Side-chain changes in a minibinder against a DUF86 domain-containing protein

The target was a DUF86 domain-containing protein, represented by this sequence: MDEKEKIALKIRSMKKYVDFLRKYKSISRKRLEDDYELKSAIERNFQLAIEAALDVGEIIISAKNFEKPEDYRSVILTLGRHNVIPPDFAERFARAAGFRNILVHMYDEVDIDKLYEYLQDNLPDFDEYARHIARYLEG

The starting design was an 84-residue minibinder: SEEELKELKEKIGALNAINQILKYLLDKIAQEEEDYQRVKKKIEKLQKKAKKLKKNPDAEKEKKVMAEANEVLEELEEFREASQ

In silico complex, binder last:
Amino acid sequence: MDEKEKIALKIRSMKKYVDFLRKYKSISRKRLEDDYELKSAIERNFQLAIEAALDVGEIIISAKNFEKPEDYRSVILTLGRHNVIPPDFAERFARAAGFRNILVHMYDEVDIDKLYEYLQDNLPDFDEYARHIARYLEG
Amino acid sequence: SEEELKELKEKIGALNAINQILKYLLDKIAQEEEDYQRVKKKIEKLQKKAKKLKKNPDAEKEKKVMAEANEVLEELEEFREASQ
Repeated sequence: MDEKEKIALKIRSMKKYVDFLRKYKSISRKRLEDDYELKSAIERNFQLAIEAALDVGEIIISAKNFEKPEDYRSVILTLGRHNVIPPDFAERFARAAGFRNILVHMYDEVDIDKLYEYLQDNLPDFDEYARHIARYLEG
Repeated sequence: SEEELKELKEKIGALNAINQILKYLLDKIAQEEEDYQRVKKKIEKLQKKAKKLKKNPDAEKEKKVMAEANEVLEELEEFREASQ
């Protein structure tokens, strides 16, 4: 009960952050590089979207007493090992967890090419994640 | 029994989470306005039914509402596949 309500709230949060990012799907690399305020907002919303997805995974891992993950990448991989999401998708989506670690350390050089690549190519992964979670919750 | 009620409440909670996911997926389809509105109305009805179930749990009603949610999930998947 409480866990399912937490999942619903995290999905709603994830949608909010992904919707923000999708507004800028067509942004040029140069604008992303040159507009510091917009770049910062995009980075923050990516971080928050990934964290919401990881929180869903953590809730499921705890509720099912799966092995405790050592890091964020392991959260997604554990979901794959237990077939909550397909293992091949888990491998691909786990790279987003690694990207989150880079985003958190913003004083370092965030690779503009990586940020641009994720914005162009990786937003549908959140949709696929949500779909797999729905199928899992149905049983 | 007490165990049966607990299991039913867990299934109703899962239904609530699924409804949030259905809303998420609805916004991601690029479809004709008519299809979007039709599926949106189905999801809104599912939300109302889920709220009633949370207030007054009923195992037979939960089973029917979960089947309806699965039908909407399949319909959204069909839209995605048709666009490929």

All structures and binding outcomes described here were predicted by computer, not measured.

The first step combined Q20N in helix 1 of the binder with L73Y in helix 3, and predicted affinity fell. Q20 had rested against target A8, and L73 against target A134 and R135. The variant could not be placed reliably on the target, so its contacts were unknown. Either the shorter amide or the bulkier ring may have spoiled the fit, and the starting design was kept.

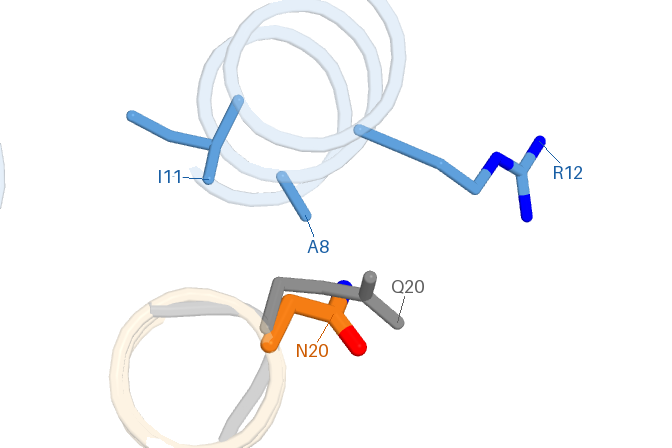
Q20N near target A8, I11 and R12, with the variant laid onto the earlier design's pose, the old side chain gray, the new one orange and target residues blue. The close-ups each come from a single predicted structure, whose polar contacts are dashed; the text goes by what most predictions agree on, which may be fewer bonds.

The second step, K23Q in helix 1 with E77H in helix 3, was also predicted to diminish binding. Binder K23 had only grazed target K15, whereas E77 had formed a salt bridge with target R131. Histidine is mostly uncharged, so losing that bridge was a plausible cause, but there was no dependable model of the new complex to confirm it.

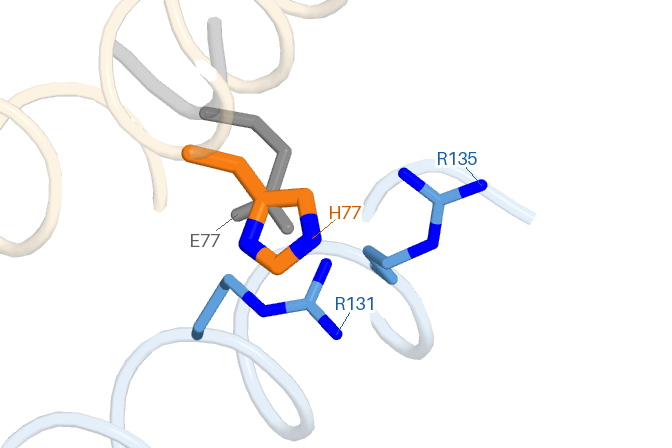
E77H beside target R131 and R135.

Next came S1M at the binder's N-terminus and R80L in helix 3, a pair that was inferior by the score. S1 had made no lasting contact, and R80 had sat close to another positive charge, target R131. Removing that repulsion might have been expected to help. The earlier contacts therefore did not explain the result, and the variant's position on the target was uncertain.

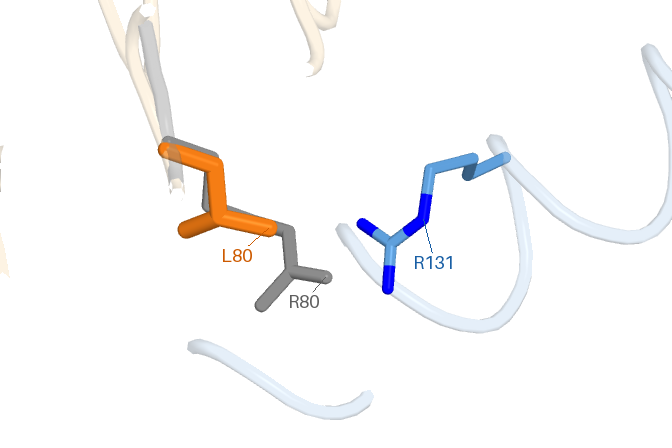
R80L near target R131, with the variant laid onto the earlier design's pose.

The fourth step made a single mutation in helix 3, N70R, which was predicted to be damaging. Binder N70 had lain against target E138. Arginine could in principle pair with that glutamate, but no convincing bound arrangement emerged. An opposite charge nearby was not enough in this background, and the starting sequence remained the best design so far.

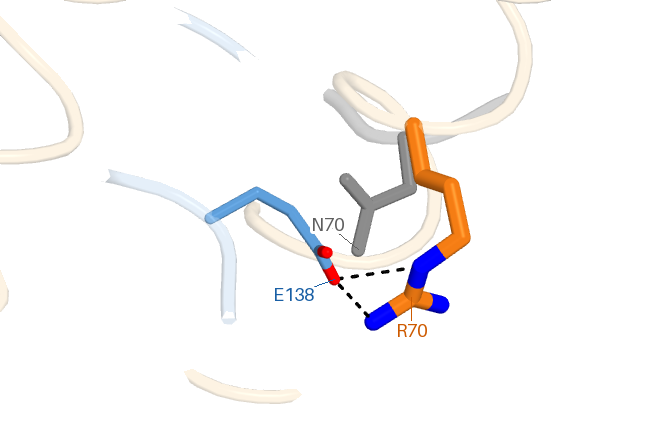
N70R beside target E138.

With N16F and Q20E, both in helix 1, predicted affinity rose sharply. Binder N16 had scarcely reached target A8, while F16 packed against target E5. E20 kept the contact that Q20 had made with target A8, added target I11 and R12, and formed a salt bridge with R12. Binder K54, in helix 2, also came to lie against target E5.

Glutamate is nearly the same shape as glutamine, so it could offer the arginine a negative charge without needing more room. The phenyl ring, meanwhile, offered a broad surface suited to the nonpolar stem of target E5. Both may have contributed, although this step could not separate them. The two mutations were carried forward.

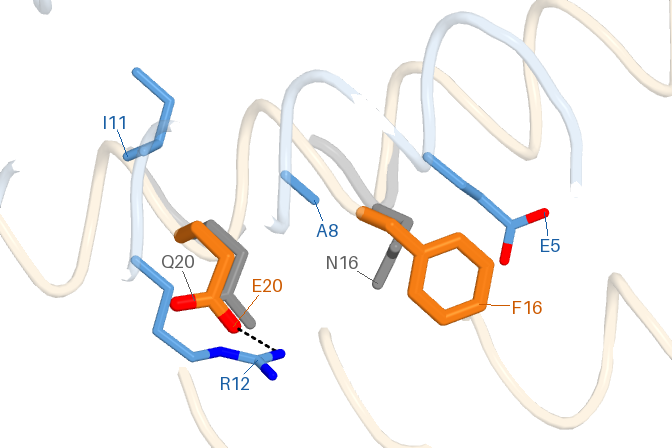
Q20E and N16F with target E5, A8, I11 and R12.

On this new background, F16H was predicted to diminish binding. Histidine still met target E5 and also reached target A8. Elsewhere, binder N70 gained a hydrogen bond to target R135 and binder E77 gained packing against target R131, but packing was lost between binder E20 and target R12 and between binder K54 and target E5. The larger, less polar phenyl ring probably seated this part of the helix better, and F16 stayed.

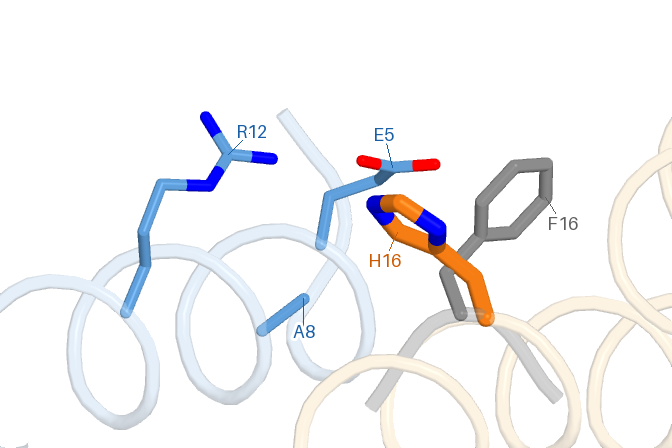
F16H near target E5, A8 and R12.

The seventh step paired A17Y with K23Q in helix 1 and was far inferior by the score. The methyl group of binder A17 had fitted against target I7 and A8, while K23 had been at the fringe of the interface, by target K15. The variant had no reliable placement. A tyrosine ring in a space occupied by alanine could well have pushed the helices apart, although a contribution from K23Q was not excluded.

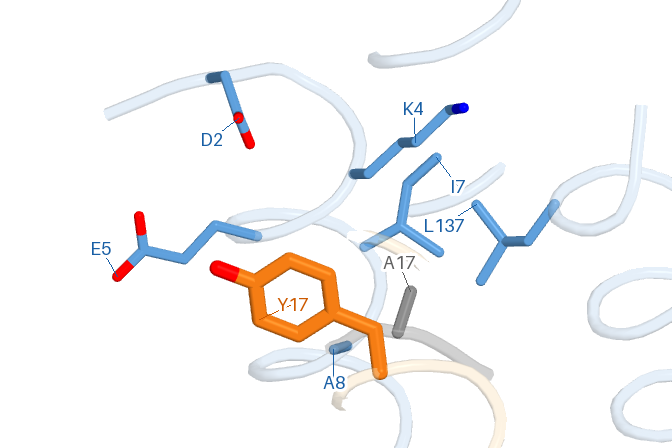
A17Y among target K4, E5, I7, A8 and L137.

I21M and L25D, further along helix 1, were predicted to be severely damaging. Binder I21 had occupied a hydrophobic patch formed by target I11, A130, I133 and A134, and L25 had leaned on target R131. The new contacts could not be modelled with confidence. Flexible methionine may have fitted the patch poorly, or aspartate, which is short and costly to remove from water, may have been a poor substitute for leucine even beside an arginine.

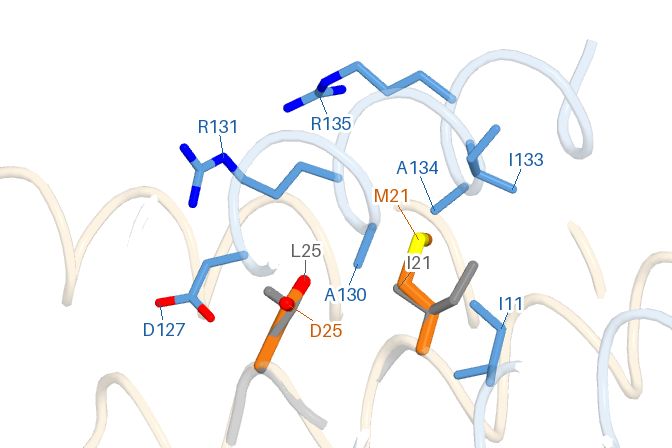
I21M and L25D near target I11, A130, R131, I133 and A134, with the variant laid onto the earlier design's pose.

The ninth step, K28Q in helix 1, was predicted to boost binding. Binder K28 had touched target R22 and D127, which put its positive charge close to that of the arginine. Glutamine kept both contacts and formed a hydrogen bond with R22. Because this mutation came alone, the gain belonged to it, most likely because a repulsion gave way to a favorable polar interaction. Q28 joined F16 and E20 in the best design so far.

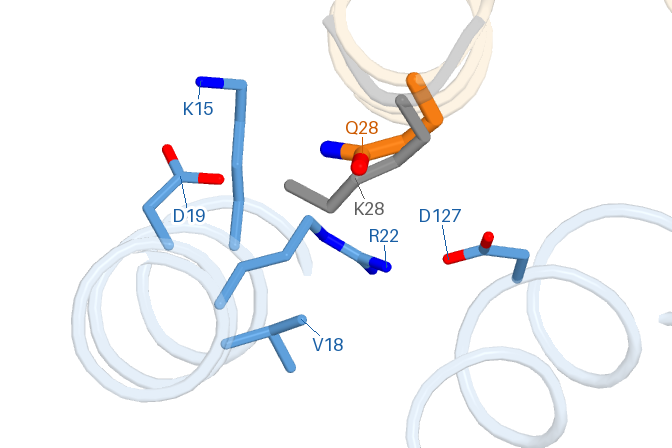
K28Q with target K15, D19, R22 and D127.

E77D in helix 3 left predicted affinity about the same. Binder E77 had formed a salt bridge with target R131, and the shorter aspartate formed one with target R135 instead. With two arginines a helical turn apart, this surface could apparently accommodate either length of acid. The exchange brought no clear advantage, so E77 was retained.

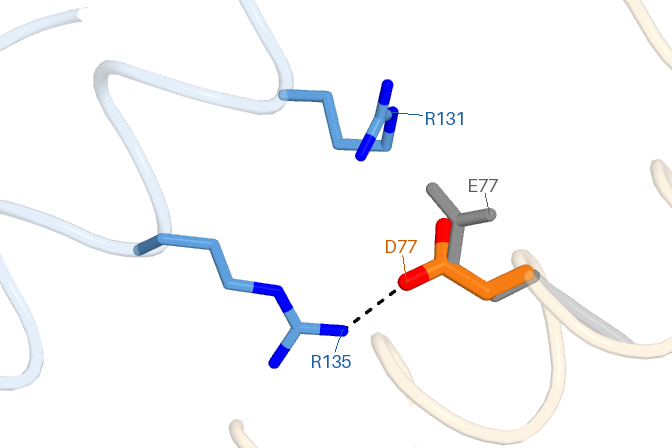
E77D beside target R131 and R135.

When E10D and A17M were made together in helix 1, predicted affinity fell steeply. Binder E10 had brushed target D2 and K4, and D10 brushed only K4. M17 kept alanine's contacts with target I7 and A8 and extended to target K4 and L137, but binder F16 lost its packing against target E5, as did binder Y24 against target M14. The longer side chain may have gained local contacts by displacing the rest of the helix. That reading agreed with the A17Y variant, though neither mutation at position 17 was tested alone.

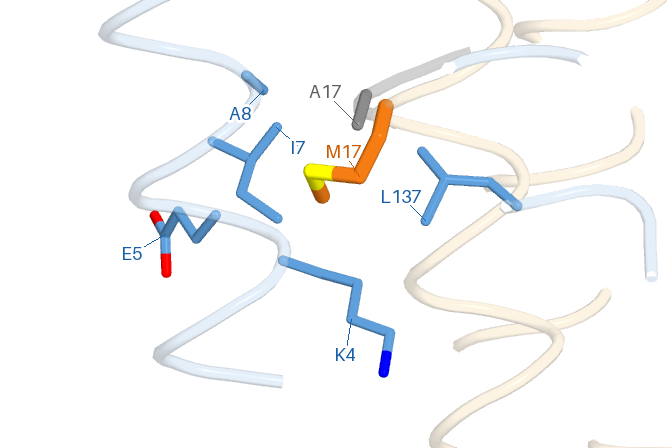
A17M among target K4, E5, I7, A8 and L137.

The twelfth step combined N70R and R80L in helix 3 and was predicted to be tolerated, with no clear gain. Where binder N70 had simply touched target E138, R70 added a salt bridge and a hydrogen bond to its backbone. L80 removed the like-charge pairing with target R131 but also gave up the packing there, and binder Q28 no longer packed against target R22. Gains and losses may have cancelled, and the pair was not kept.

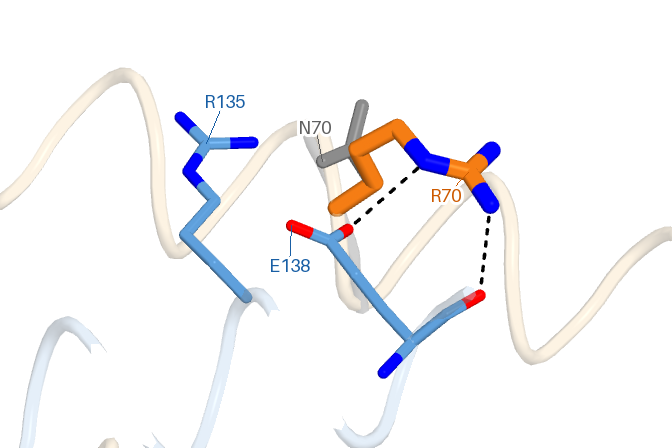
N70R near target R135 and E138.

F16R with Y24L, both in helix 1, was predicted to diminish binding greatly. Binder Y24 had spread across target M14, K15, V18, F126, D127 and A130, hydrogen bonding to both the side chain and the backbone of D127. Leucine, which lacks the ring and the hydroxyl, reached only target K15 and D127. At position 16, arginine exchanged packing against target E5 for a salt bridge.

Nearby, binder I18 gained contact with target A134, and binder K23 replaced D27 in packing against target K15. Losing the tyrosine seemed the likeliest source of the damage, but the F16H step had shown that replacing the phenylalanine could carry a cost of its own.

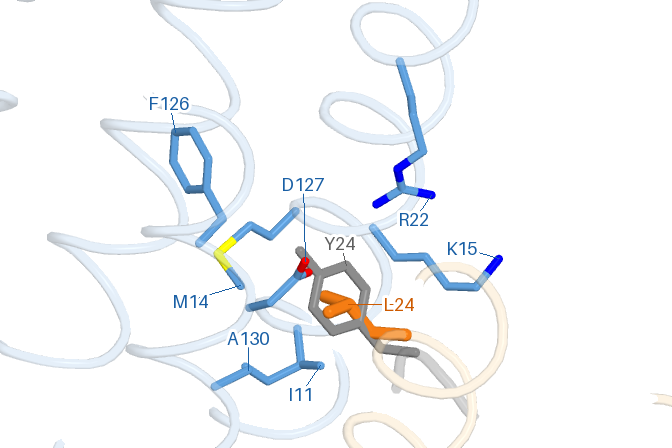
Y24L among target M14, K15, F126, D127 and A130.

The fourteenth step joined E10S in helix 1 to N70R in helix 3 and was predicted to be advantageous. In place of glutamate's glancing contacts with target D2 and K4, S10 made a hydrogen bond to K4. Binder R70 again added a salt bridge and a backbone hydrogen bond to the packing against target E138. Since N70R had brought no gain in its earlier settings, the serine may have mattered, but it was never tested alone. Both mutations were carried forward.

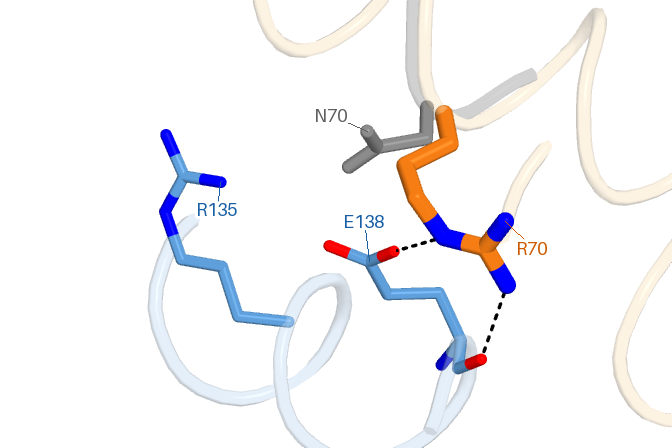
N70R with target R135 and E138.

L25R in helix 1, together with the reversion R70N, was far inferior by the score. Binder L25 had lain against target R131 and R70 had paired with target E138; without them, no trustworthy complex was obtained. Earlier designs had bound in the models with N70, so suspicion fell mainly on L25R, which would set one arginine against another. Both charged replacements for L25 had now accompanied large losses, each alongside a second mutation.

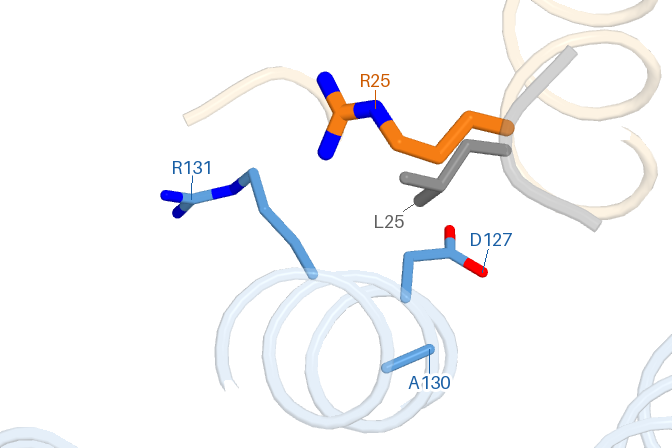
L25R near target D127, A130 and R131.

Predicted affinity hardly moved with I21V in helix 1 and R70D in helix 3. Valine, branched like isoleucine but smaller, kept target I11, A130 and A134 while losing I133. D70 gave up arginine's polar bonds to target E138 and sat close to its like charge, but found a salt bridge with target R135. Binder I18 and L25 gained contacts with target A134 and D127 respectively, and binder R80 stopped packing against target R131. The new partners seemed to compensate for the losses, and the best design so far was unchanged.

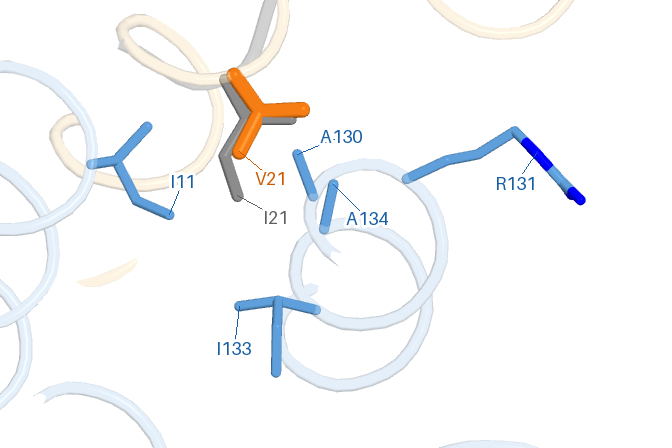
I21V among target I11, A130, I133 and A134.

The seventeenth step, S10T in helix 1 with K54Y in helix 2, was predicted to be damaging. T10 touched target K4 without the hydrogen bond that serine had made. Binder K54 had both packed against target E5 and formed a salt bridge with it, whereas the neutral tyrosine only skimmed it. Packing between binder Q28 and target R22 also disappeared. Either lost polar interaction could have accounted for the decline.

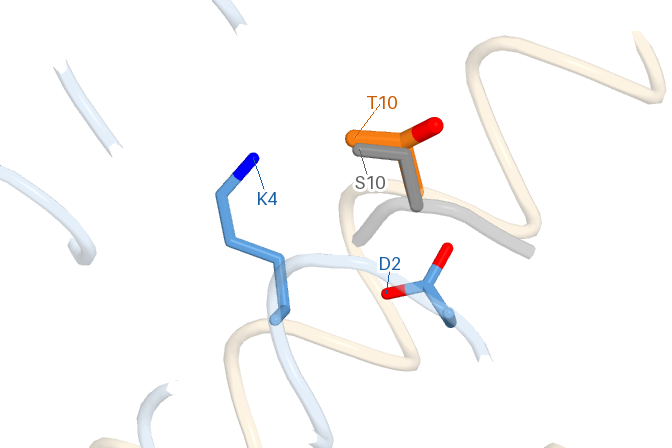
S10T beside target D2 and K4.

K54R, made alone, was predicted to be tolerated and left the ranking about level. Arginine preserved the salt bridge with target E5, though not lysine's packing against it. Taken with the K54Y variant, this suggested that positive charge mattered more here than exact shape. K54 was retained.

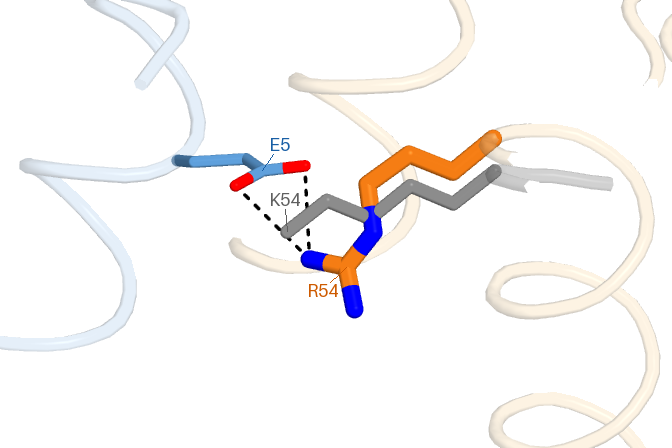
K54R beside target E5.

The best design overall was the one from the fourteenth step, carrying E10S, N16F, Q20E, K28Q and N70R. It was far superior to the start by the score, and its interface was predicted with confidence.

Its sequence was: SEEELKELKSKIGALFAINEILKYLLDQIAQEEEDYQRVKKKIEKLQKKAKKLKKNPDAEKEKKVMAEAREVLEELEEFREASQ

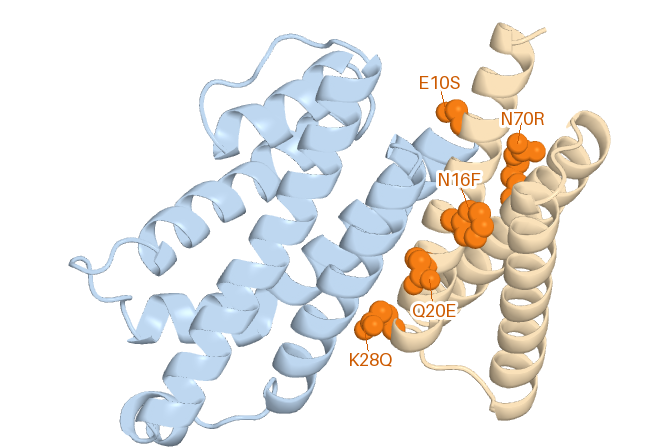
The whole final complex, with the target pale blue, the binder pale orange and the side chains that differ from the start shown as orange spheres.

Against this target, the predictions favored an interface carried mainly by binder helix 1. At its center they favored a small residue at position 17 against target I7 and A8, a branched hydrophobic residue at 21 against target I11, A130 and A134, tyrosine at 24 for broad packing and hydrogen bonds to target D127, and leucine at 25 against target R131. These preferences were inferred from paired mutations. Single mutations gave more direct support to phenylalanine over histidine at 16, beside target E5, and to glutamine over lysine at 28, beside target R22.

Around that center, the predictions favored partners for the target's charged side chains: glutamate at binder position 20 for R12, serine at 10 for K4, lysine or arginine at 54 for E5, and an acid at 77 for R131 or R135. Position 70 depended on its setting and could pair with target E138 as arginine or target R135 as aspartate. The changes to avoid, on this computed evidence, were added bulk at 17, a charge at 25, loss of the ring and hydroxyl at 24, and a positive charge facing target R22.